# A nanobody against a PPPDE domain protein

Let's begin with an arginine. It sits on a helix of our target, a PPPDE domain-containing protein from Herpotrichiellaceae, and offers both a positive tip for polar partners and a long stem for aromatic rings to lean against. Our binder is a nanobody of 116 residues. Every structure and outcome here is computed, so binding is a model's prediction and never a measurement.

Here is the target: MAMMTVYEVQYTRLPAFHAAIYIQRDEAGGLLYHAVGSGVAGFQYEACATKRPQKTRSFYRMWPKGRVAVQDLPRVDLICQEVPVPRVQMVSGVHIQRDCRHWVYEALKDLRAAGVLQEISQKQ

And here is the starting nanobody: EVQLVESGGGQVETGGSLRLSCQASGSLSVLSFVAWFRQRPGKEREFVATISIRDGTTTYGSSVKGRFTISRDNAKSTVYLQMNSLKPEDTAVYYCYAFGRPFQSWGQGTQVTVSS

Folding the sequences together gives this model.
């Protein structure tokens, strides 16, 4: 069964970072899944093809989060579409910010629960 | 915790039609979407169609768009796949898949065979 590595990727976007899920398909790049927008303008879910994140000027860092089988790729998009996009909530004058990083956390959690995202095997 | 049972598979001639059913053990309202996948002989499982339970939006795989229609009947807790203009290439085991946060479920599959 052919497997692809799943990453959380972060890009610089002042004053914070933009986070996404990246699945590396081949040496040229892969697929990106994220909530795009802002708390003011509103967020929308987007899935798109991308070059390797390291080739993007705003690239900051990435971490492996697991693996996914090639045959499960359609479920990644379907499940991510169901993760609520972030919104901003004010509490006592402080923004309780549900942003793209929170979206990534929830999406990864749902993908794991569905058995789509498999843990990276630990060497012992 | 939703069980899914597919039915309606069988043998049909090229150009024919079949309707597959996927009955859920509980209300569809607990789900986010229901989808059909298929596995053709010697091939990996592929996406066929999906329907959102919340708003009814449908999406189709490119090889079946225009020939297949996904629909639902909430009162019967059932999702359908109407397959028209069938081709030998549509021969596969068809699987129903349901997702509702945080759970998901697959049916056991139903065989569709399209003869020349």
């Amino acid at each position: 069964m052919a497997m692809m590595t799943v990453y959380e990727v972060q890009y610089t976007r002042l004053p914070a970072f933009h986070a996404a899920i990246y699945i590396q398909r081949d040496e040229a790049g892969g697929l990106l899944y994220h909530a795009v927008g802002s708390g003011v303008a509103g967020f929308q879910y987007e899935a798109c093809a991308t070059k390797r994140p390291q080739k993007t000027r705003s690239f900051y860092r990435m971490w492996p989060k697991g693996r996914v089988a090639v045959q499960d790729l359609p479920r990644v998009d379907l499940i991510c579409q169901e993760v609520p996009v972030p919104r901003v909530q004010m509490v006592s004058g402080v923004h309780i910010q549900r942003d793209c990083r929170h979206w990534v956390y929830e999406a990864l959690k749902d993908l794991r629960a569905a058995g789509v995202l498999q843990e990276i095997s630990q060497k012992q | 915790e939703v069980q899914l049972v597919e039915s309606g598979g069988g043998q049909v001639e090229t150009g024919g039609s079949l309707r597959l059913s996927c009955q859920a053990s509980g209300s569809l309202s607990v789900l986010s979407f229901v989808a059909w996948f298929r596995q053709r002989p010697g091939k990996e499982r592929e996406f066929v169609a999906t329907i959102s339970i919340r708003d009814g939006t449908t999406t189709y795989g490119s090889s079946v768009k225009g020939r297949f229609t996904i629909s639902r009947d909430n009162a019967k807790s059932t999702v359908y796949l109407q397959m028209n203009s069938l081709k030998p290439e549509d021969t596969a085991v068809y699987y129903c898949y349901a997702f509702g946060r945080p759970f998901q479920s697959w049916g056991q599959g139903t065989q569709v065979t399209v003869s020349s």

Numbering runs sequentially along each chain, without an antibody scheme. That arginine is target Arg75, and the binder surrounds it with Phe37, Tyr97 and Trp106. Farther along the helix, target Leu78 and Ile79 form a hydrophobic patch, met by binder Phe33, Phe47, Thr50 and Phe99. Then the surface turns acidic: target Glu82 pairs with binder Arg54, and target Glu106 and Asp110 with binder Arg101.

Every swap is in the binder, and we compare each variant with the reference, meaning the best design so far.

## The CDR3 loop

We start with Q104F, which is predicted to bind far more weakly. Binder Gln104 rests against target Ala114, and the phenylalanine reaches Ala113 as well. That might look like a good hydrophobic match, but elsewhere binder Arg101 loses its salt bridge to target Glu106. Perhaps accommodating the ring shifts the loop, trading a valuable charge pair for a modest contact. We keep the starting design.

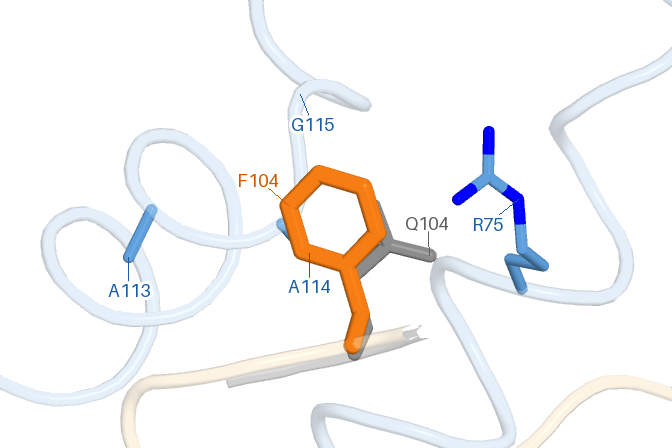
Q104F beside target Arg75, Ala113 and Ala114, with the old side chain in gray, the new one in orange and target residues in blue. In every panel, a dashed line is a polar contact in that particular model; the discussion ignores those that don't recur across predictions.

With P102G, predicted affinity decreases. Neither proline nor glycine holds a steady contact with the target from this CDR3 position, so the contacts offer no explanation. Proline restricts a backbone and glycine frees it, which could change how the loop sits. The reference stands.

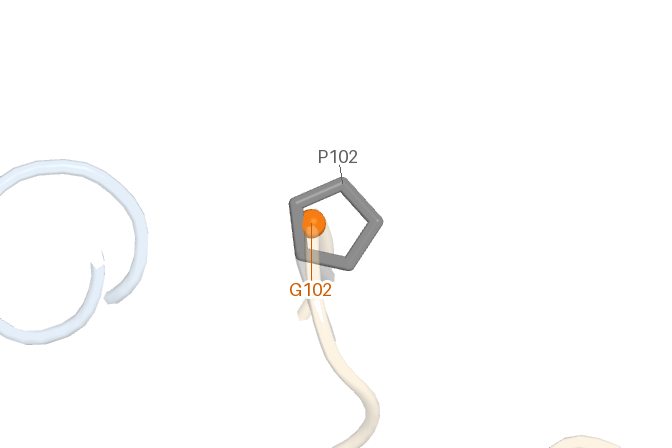
P102G, with no target residue near enough to be drawn.

Next is F99Y, and this variant is predicted to bind more tightly. Binder Phe99 lies against target Ile79; tyrosine preserves that contact and extends to Glu82. A hydrophobic ring with a polar tip plausibly suits this border between greasy and charged surface, although no hydrogen bond is evident. Tyr99 goes into the reference.

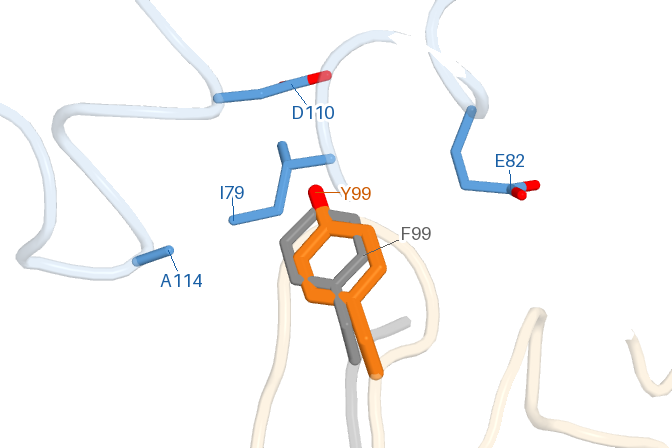
F99Y with target Ile79, Glu82, Asp110 and Ala114.

## Around target Glu82 and the acidic patch

Now take F33Y/R54E/R101K: predicted affinity decreases sharply, and the model cannot place the binder with confidence. In the reference, CDR1's Phe33 touches target Leu78 and Glu82, CDR2's Arg54 forms a salt bridge with Glu82, and Arg101 bridges to Glu106 and Asp110. Putting glutamate opposite Glu82 is an obvious suspect, since attraction would become repulsion. But the added hydroxyl and the lysine could matter too, and we cannot separate them.

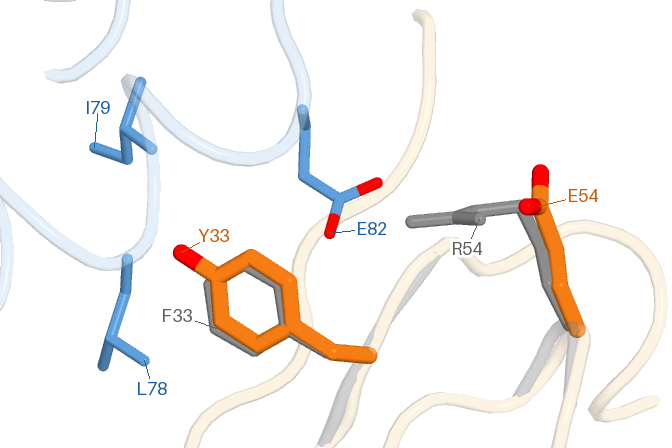
F33Y and R54E near target Leu78, Ile79 and Glu82, with the variant laid onto the earlier design's pose.

We return to P102G, now alongside Tyr99, and this time predicted affinity increases. Position 102 still has no lasting contact with the target, while neighboring Arg101 stops packing against target Asp110 but retains the salt bridge. That does not explain a gain. Possibly a freer backbone helps only once Tyr99 is present, so a swap's effect may depend on its background. We carry Gly102 forward.

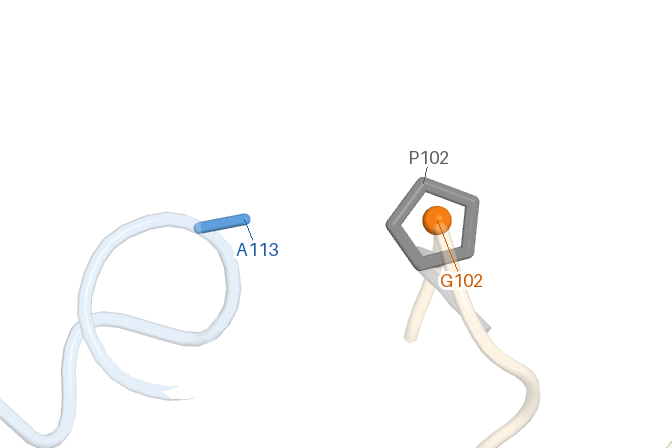
P102G with target Ala113 nearby.

The variant S32N/R54F/Y97S is predicted to bind much more weakly, and no reliable complex emerges. In the reference, binder Ser32 and Arg54 both meet target Glu82, while Tyr97 lies against target Arg75 and hydrogen-bonds to it. Phenylalanine cannot form a salt bridge, and serine is much too short to replace a tyrosine. Either loss could matter, as could the larger residue at 32.

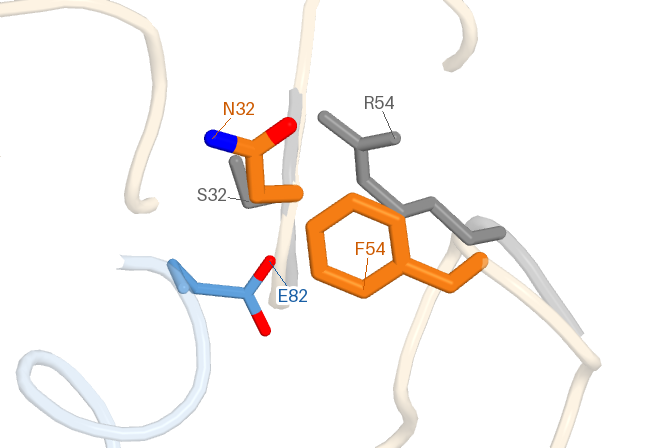
R54F and S32N beside target Glu82, with the variant superimposed on the earlier pose.

S32A leaves predicted affinity about the same. Alanine sits against target Glu82 just as serine does, which suggests that this CDR1 contact does not need the hydroxyl. With nothing gained, the reference keeps Ser32.

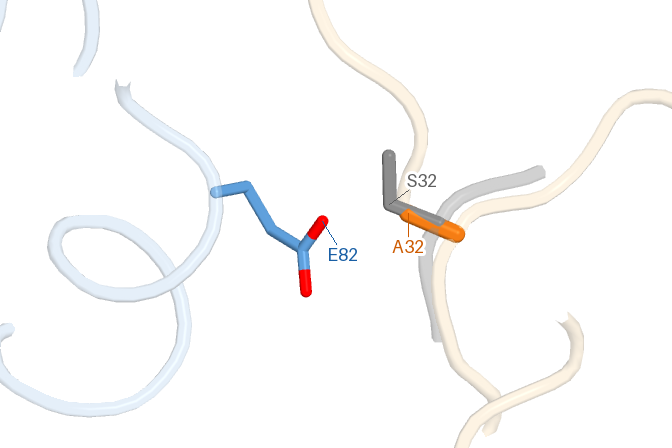
S32A next to target Glu82.

## CDR2 and the end of CDR3

For G56S/T57S/Q104N, predicted binding is essentially unchanged. The CDR2 positions, 56 and 57, make no steady target contact before or after. In the current reference, binder Gln104 hydrogen-bonds to target Arg75 and to the backbone of Ala114. The shorter asparagine gives up the backbone bond, but still bonds to Arg75 and rests on Ala114. We leave these swaps aside.

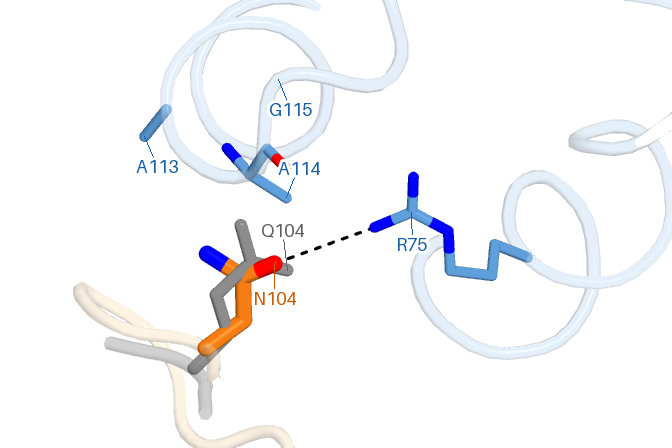
Q104N from the combined variant, with target Arg75, Ala113, Ala114 and Gly115.

Q104N alone is also predicted to bind about as tightly as the reference. Again the bond to target Arg75 survives and the one to the Ala114 backbone goes. We can infer that the backbone bond is dispensable, and that either amide serves here. Gln104 stays in the reference.

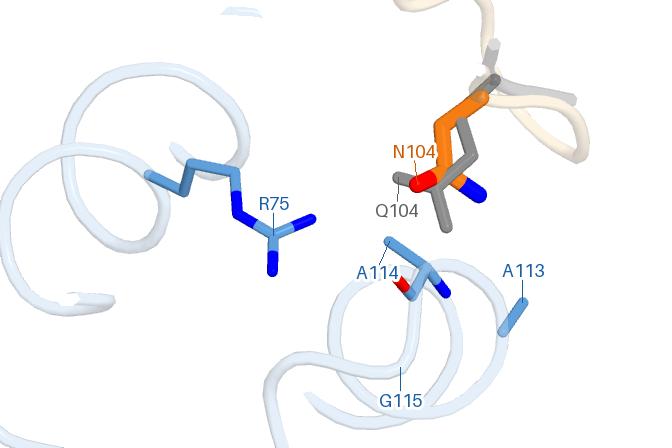
Q104N alone, with target Arg75, Ala113, Ala114 and Gly115.

Moving one residue back, F103Y makes no appreciable difference to predicted affinity. Neither ring engages the target steadily. This is the same chemical change we saw at 99, but here the hydroxyl apparently has no target surface to meet. The reference is unchanged.

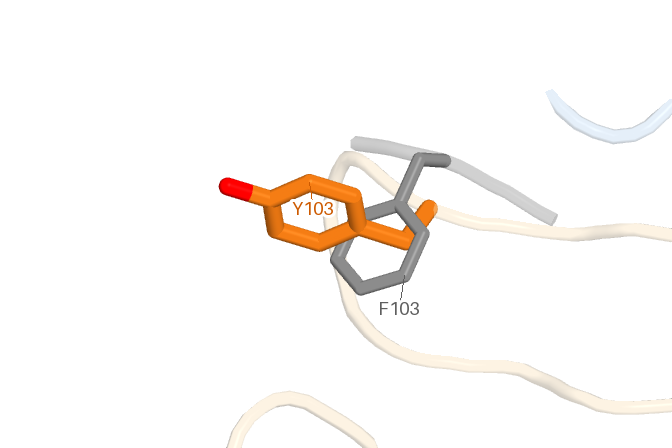
F103Y, with no target residue within drawing range.

## Target Leu78, Ile79 and the surrounding surface

With F33L, predicted affinity decreases steeply, and the binder's placement becomes uncertain. Binder Phe33 spans target Leu78, Ile79 and Glu82 in the reference. Leucine is hydrophobic too, but smaller and branched, so the result suggests that this spot needs the breadth of a flat ring. We keep Phe33.

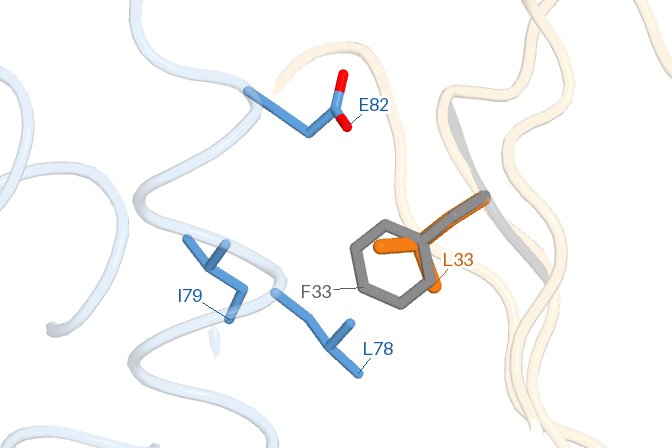
F33L against target Leu78, Ile79 and Glu82, with the variant overlaid on the earlier pose.

Y97M/R101H/Q104T is predicted to bind far more weakly, with no dependable pose to inspect. In the reference, Tyr97 and Gln104 hydrogen-bond to target Arg75, while Arg101 lies along target Glu82 and Pro84 and pairs with Glu106 and Asp110. Methionine lacks the hydroxyl, histidine is shorter and usually neutral, and threonine has less reach than glutamine. Any of these could contribute, so we cannot blame a particular swap.

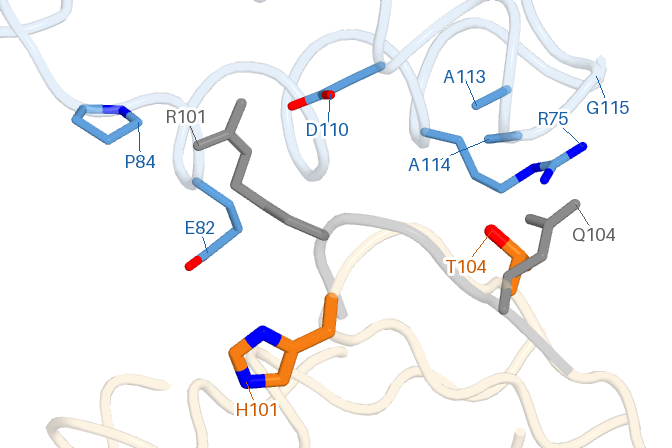
Q104T and R101H near target Arg75, Glu82, Pro84, Asp110 and Ala114, with the variant placed on the earlier pose.

Back in CDR1, F33M brings a large decrease in predicted affinity. Here we do have a structure: methionine reaches target Leu78 but loses Ile79 and Glu82. Binder Arg45, in the framework, also stops packing against target Gln71. Together with leucine, this suggests that hydrophobicity alone is insufficient at 33, and that phenylalanine's shape matters.

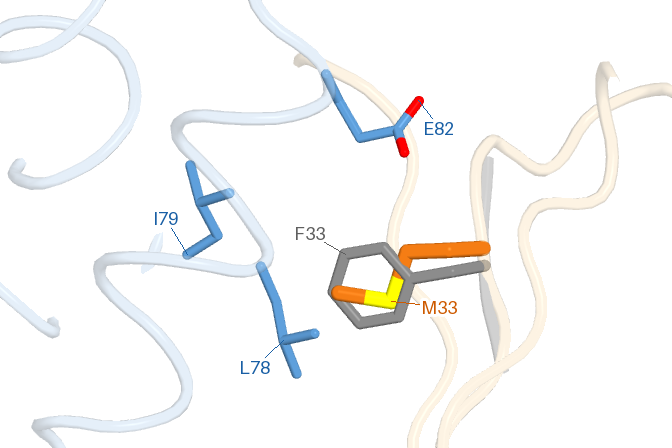
F33M with target Leu78, Ile79 and Glu82.

Consider S32R/Y99V/R101K, for which predicted binding is much weaker and the model settles on no convincing arrangement. Arginine at 32 might complement target Glu82, but it is far bulkier than the serine it replaces. Valine probably cannot stretch across target Ile79 and Glu82 as Tyr99 does. Lysine preserves the charge of Arg101 without the broad, forked end that suits neighboring carboxylates. These remain possibilities, since the swaps arrive together.

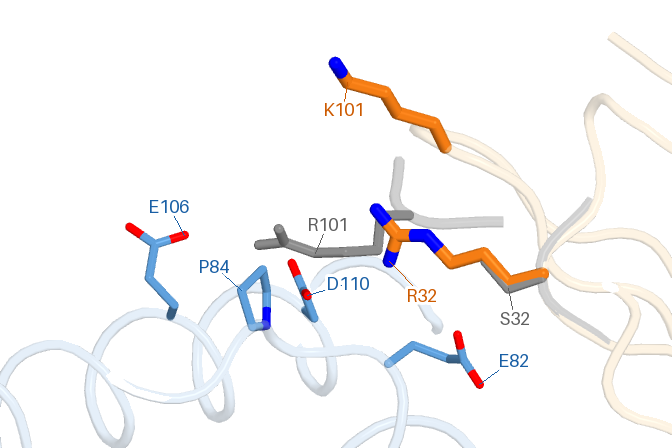
R101K and S32R near target Glu82, Pro84, Glu106 and Asp110, with the variant laid over the earlier pose.

## Target Arg75 and its neighbors

Y97D is predicted to bind far more weakly, and the model finds no trustworthy pose. You might expect aspartate to welcome target Arg75. But binder Tyr97, at the base of CDR3, provides both packing and a hydrogen bond. Aspartate removes the ring and may be too short to make its charge useful.

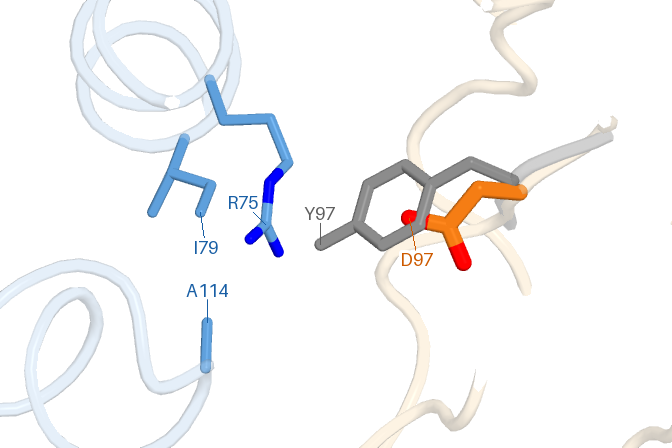
Y97D near target Arg75, Ile79 and Ala114, with the variant mapped onto the earlier pose.

What about Y97F? Predicted affinity again decreases greatly. The ring still lies against target Arg75, but the hydrogen bond disappears, and binder Phe47 loses contact with target Leu78. Since only the hydroxyl is removed, we can infer that it matters, perhaps by holding the framework face in register with the helix. Tyr97 stays.

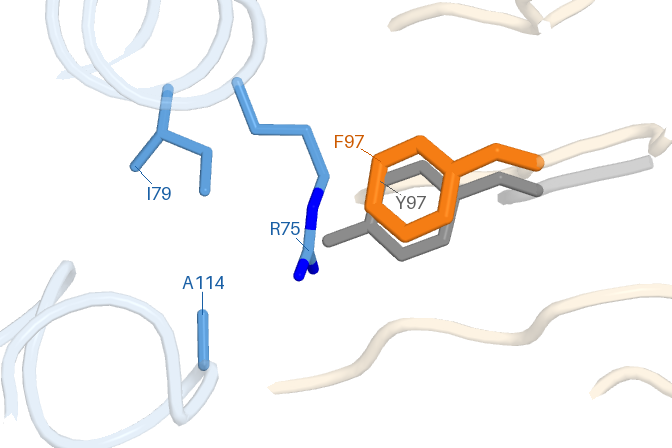
Y97F with target Arg75, Ile79 and Ala114.

The combination F33D/Y97W/Y99G is predicted to bind much more weakly, leaving the complex poorly defined. Aspartate puts a negative charge where Phe33 meets target Leu78, Ile79 and Glu82. Tryptophan changes the size and bonding geometry opposite target Arg75, and glycine removes the side chain covering Ile79 and Glu82. Each is a plausible cost, and none is isolated.

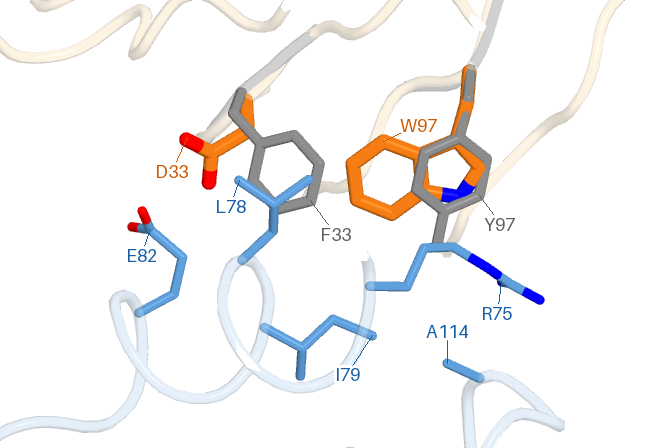
F33D and Y97W near target Arg75, Leu78, Ile79, Glu82 and Ala114, with the variant set onto the earlier pose.

With V30T/G100R/Q104N, predicted affinity increases. Position 30 in CDR1 and position 100 in CDR3 have no steady target contact before or after. Asn104 retains the hydrogen bond to target Arg75 and the packing on Ala114, while losing the bond to that alanine's backbone. The contacts do not account for the gain. Because Q104N alone is neutral, the other swaps probably contribute, perhaps through loop shape or added positive charge near an acidic surface, but neither earns individual credit. This variant becomes the reference.

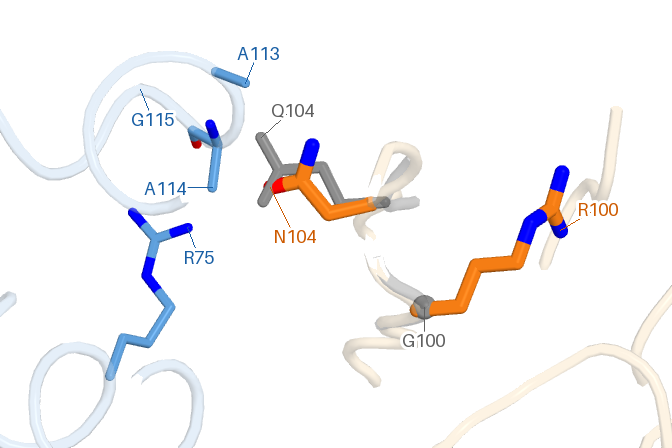
Q104N and G100R with target Arg75, Ala113, Ala114 and Gly115.

## What this target wants

That last reference is our best design overall. It carries V30T/F99Y/G100R/P102G/Q104N, has a confidently modelled interface, and is predicted to bind far more tightly than the start.

Here is its sequence: EVQLVESGGGQVETGGSLRLSCQASGSLSTLSFVAWFRQRPGKEREFVATISIRDGTTTYGSSVKGRFTISRDNAKSTVYLQMNSLKPEDTAVYYCYAYRRGFNSWGQGTQVTVSS

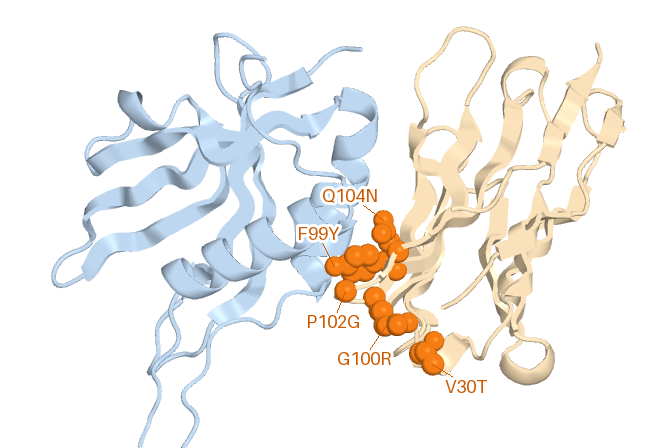
The final complex, with the target in pale blue, the binder in pale orange and side chains that differ from the start as orange spheres.

At target Arg75, the predictions favor binder Tyr97, with both ring and hydroxyl, and an amide at 104. Framework Phe37 and Trp106 complete that setting, while Phe47 and Thr50 cover target Leu78 and Arg45 pairs with target Asp72, though these positions go untested.

Across target Leu78, Ile79 and Glu82, the predictions favor phenylalanine at binder position 33 and tyrosine at 99, with serine or alanine both acceptable at 32. Glycine at 102 is favored only with Tyr99 present. For the acidic surface, they support keeping Arg54 opposite target Glu82 and Arg101 opposite Glu106 and Asp110, although those arginines are only ever swapped in combinations.

They argue against leucine or methionine at 33, phenylalanine or aspartate at 97, and a bulky phenylalanine at 104. In these models, the target wants aromatic rings fitted along its helix, polar partners for its arginine, and positive charge over its acidic edge.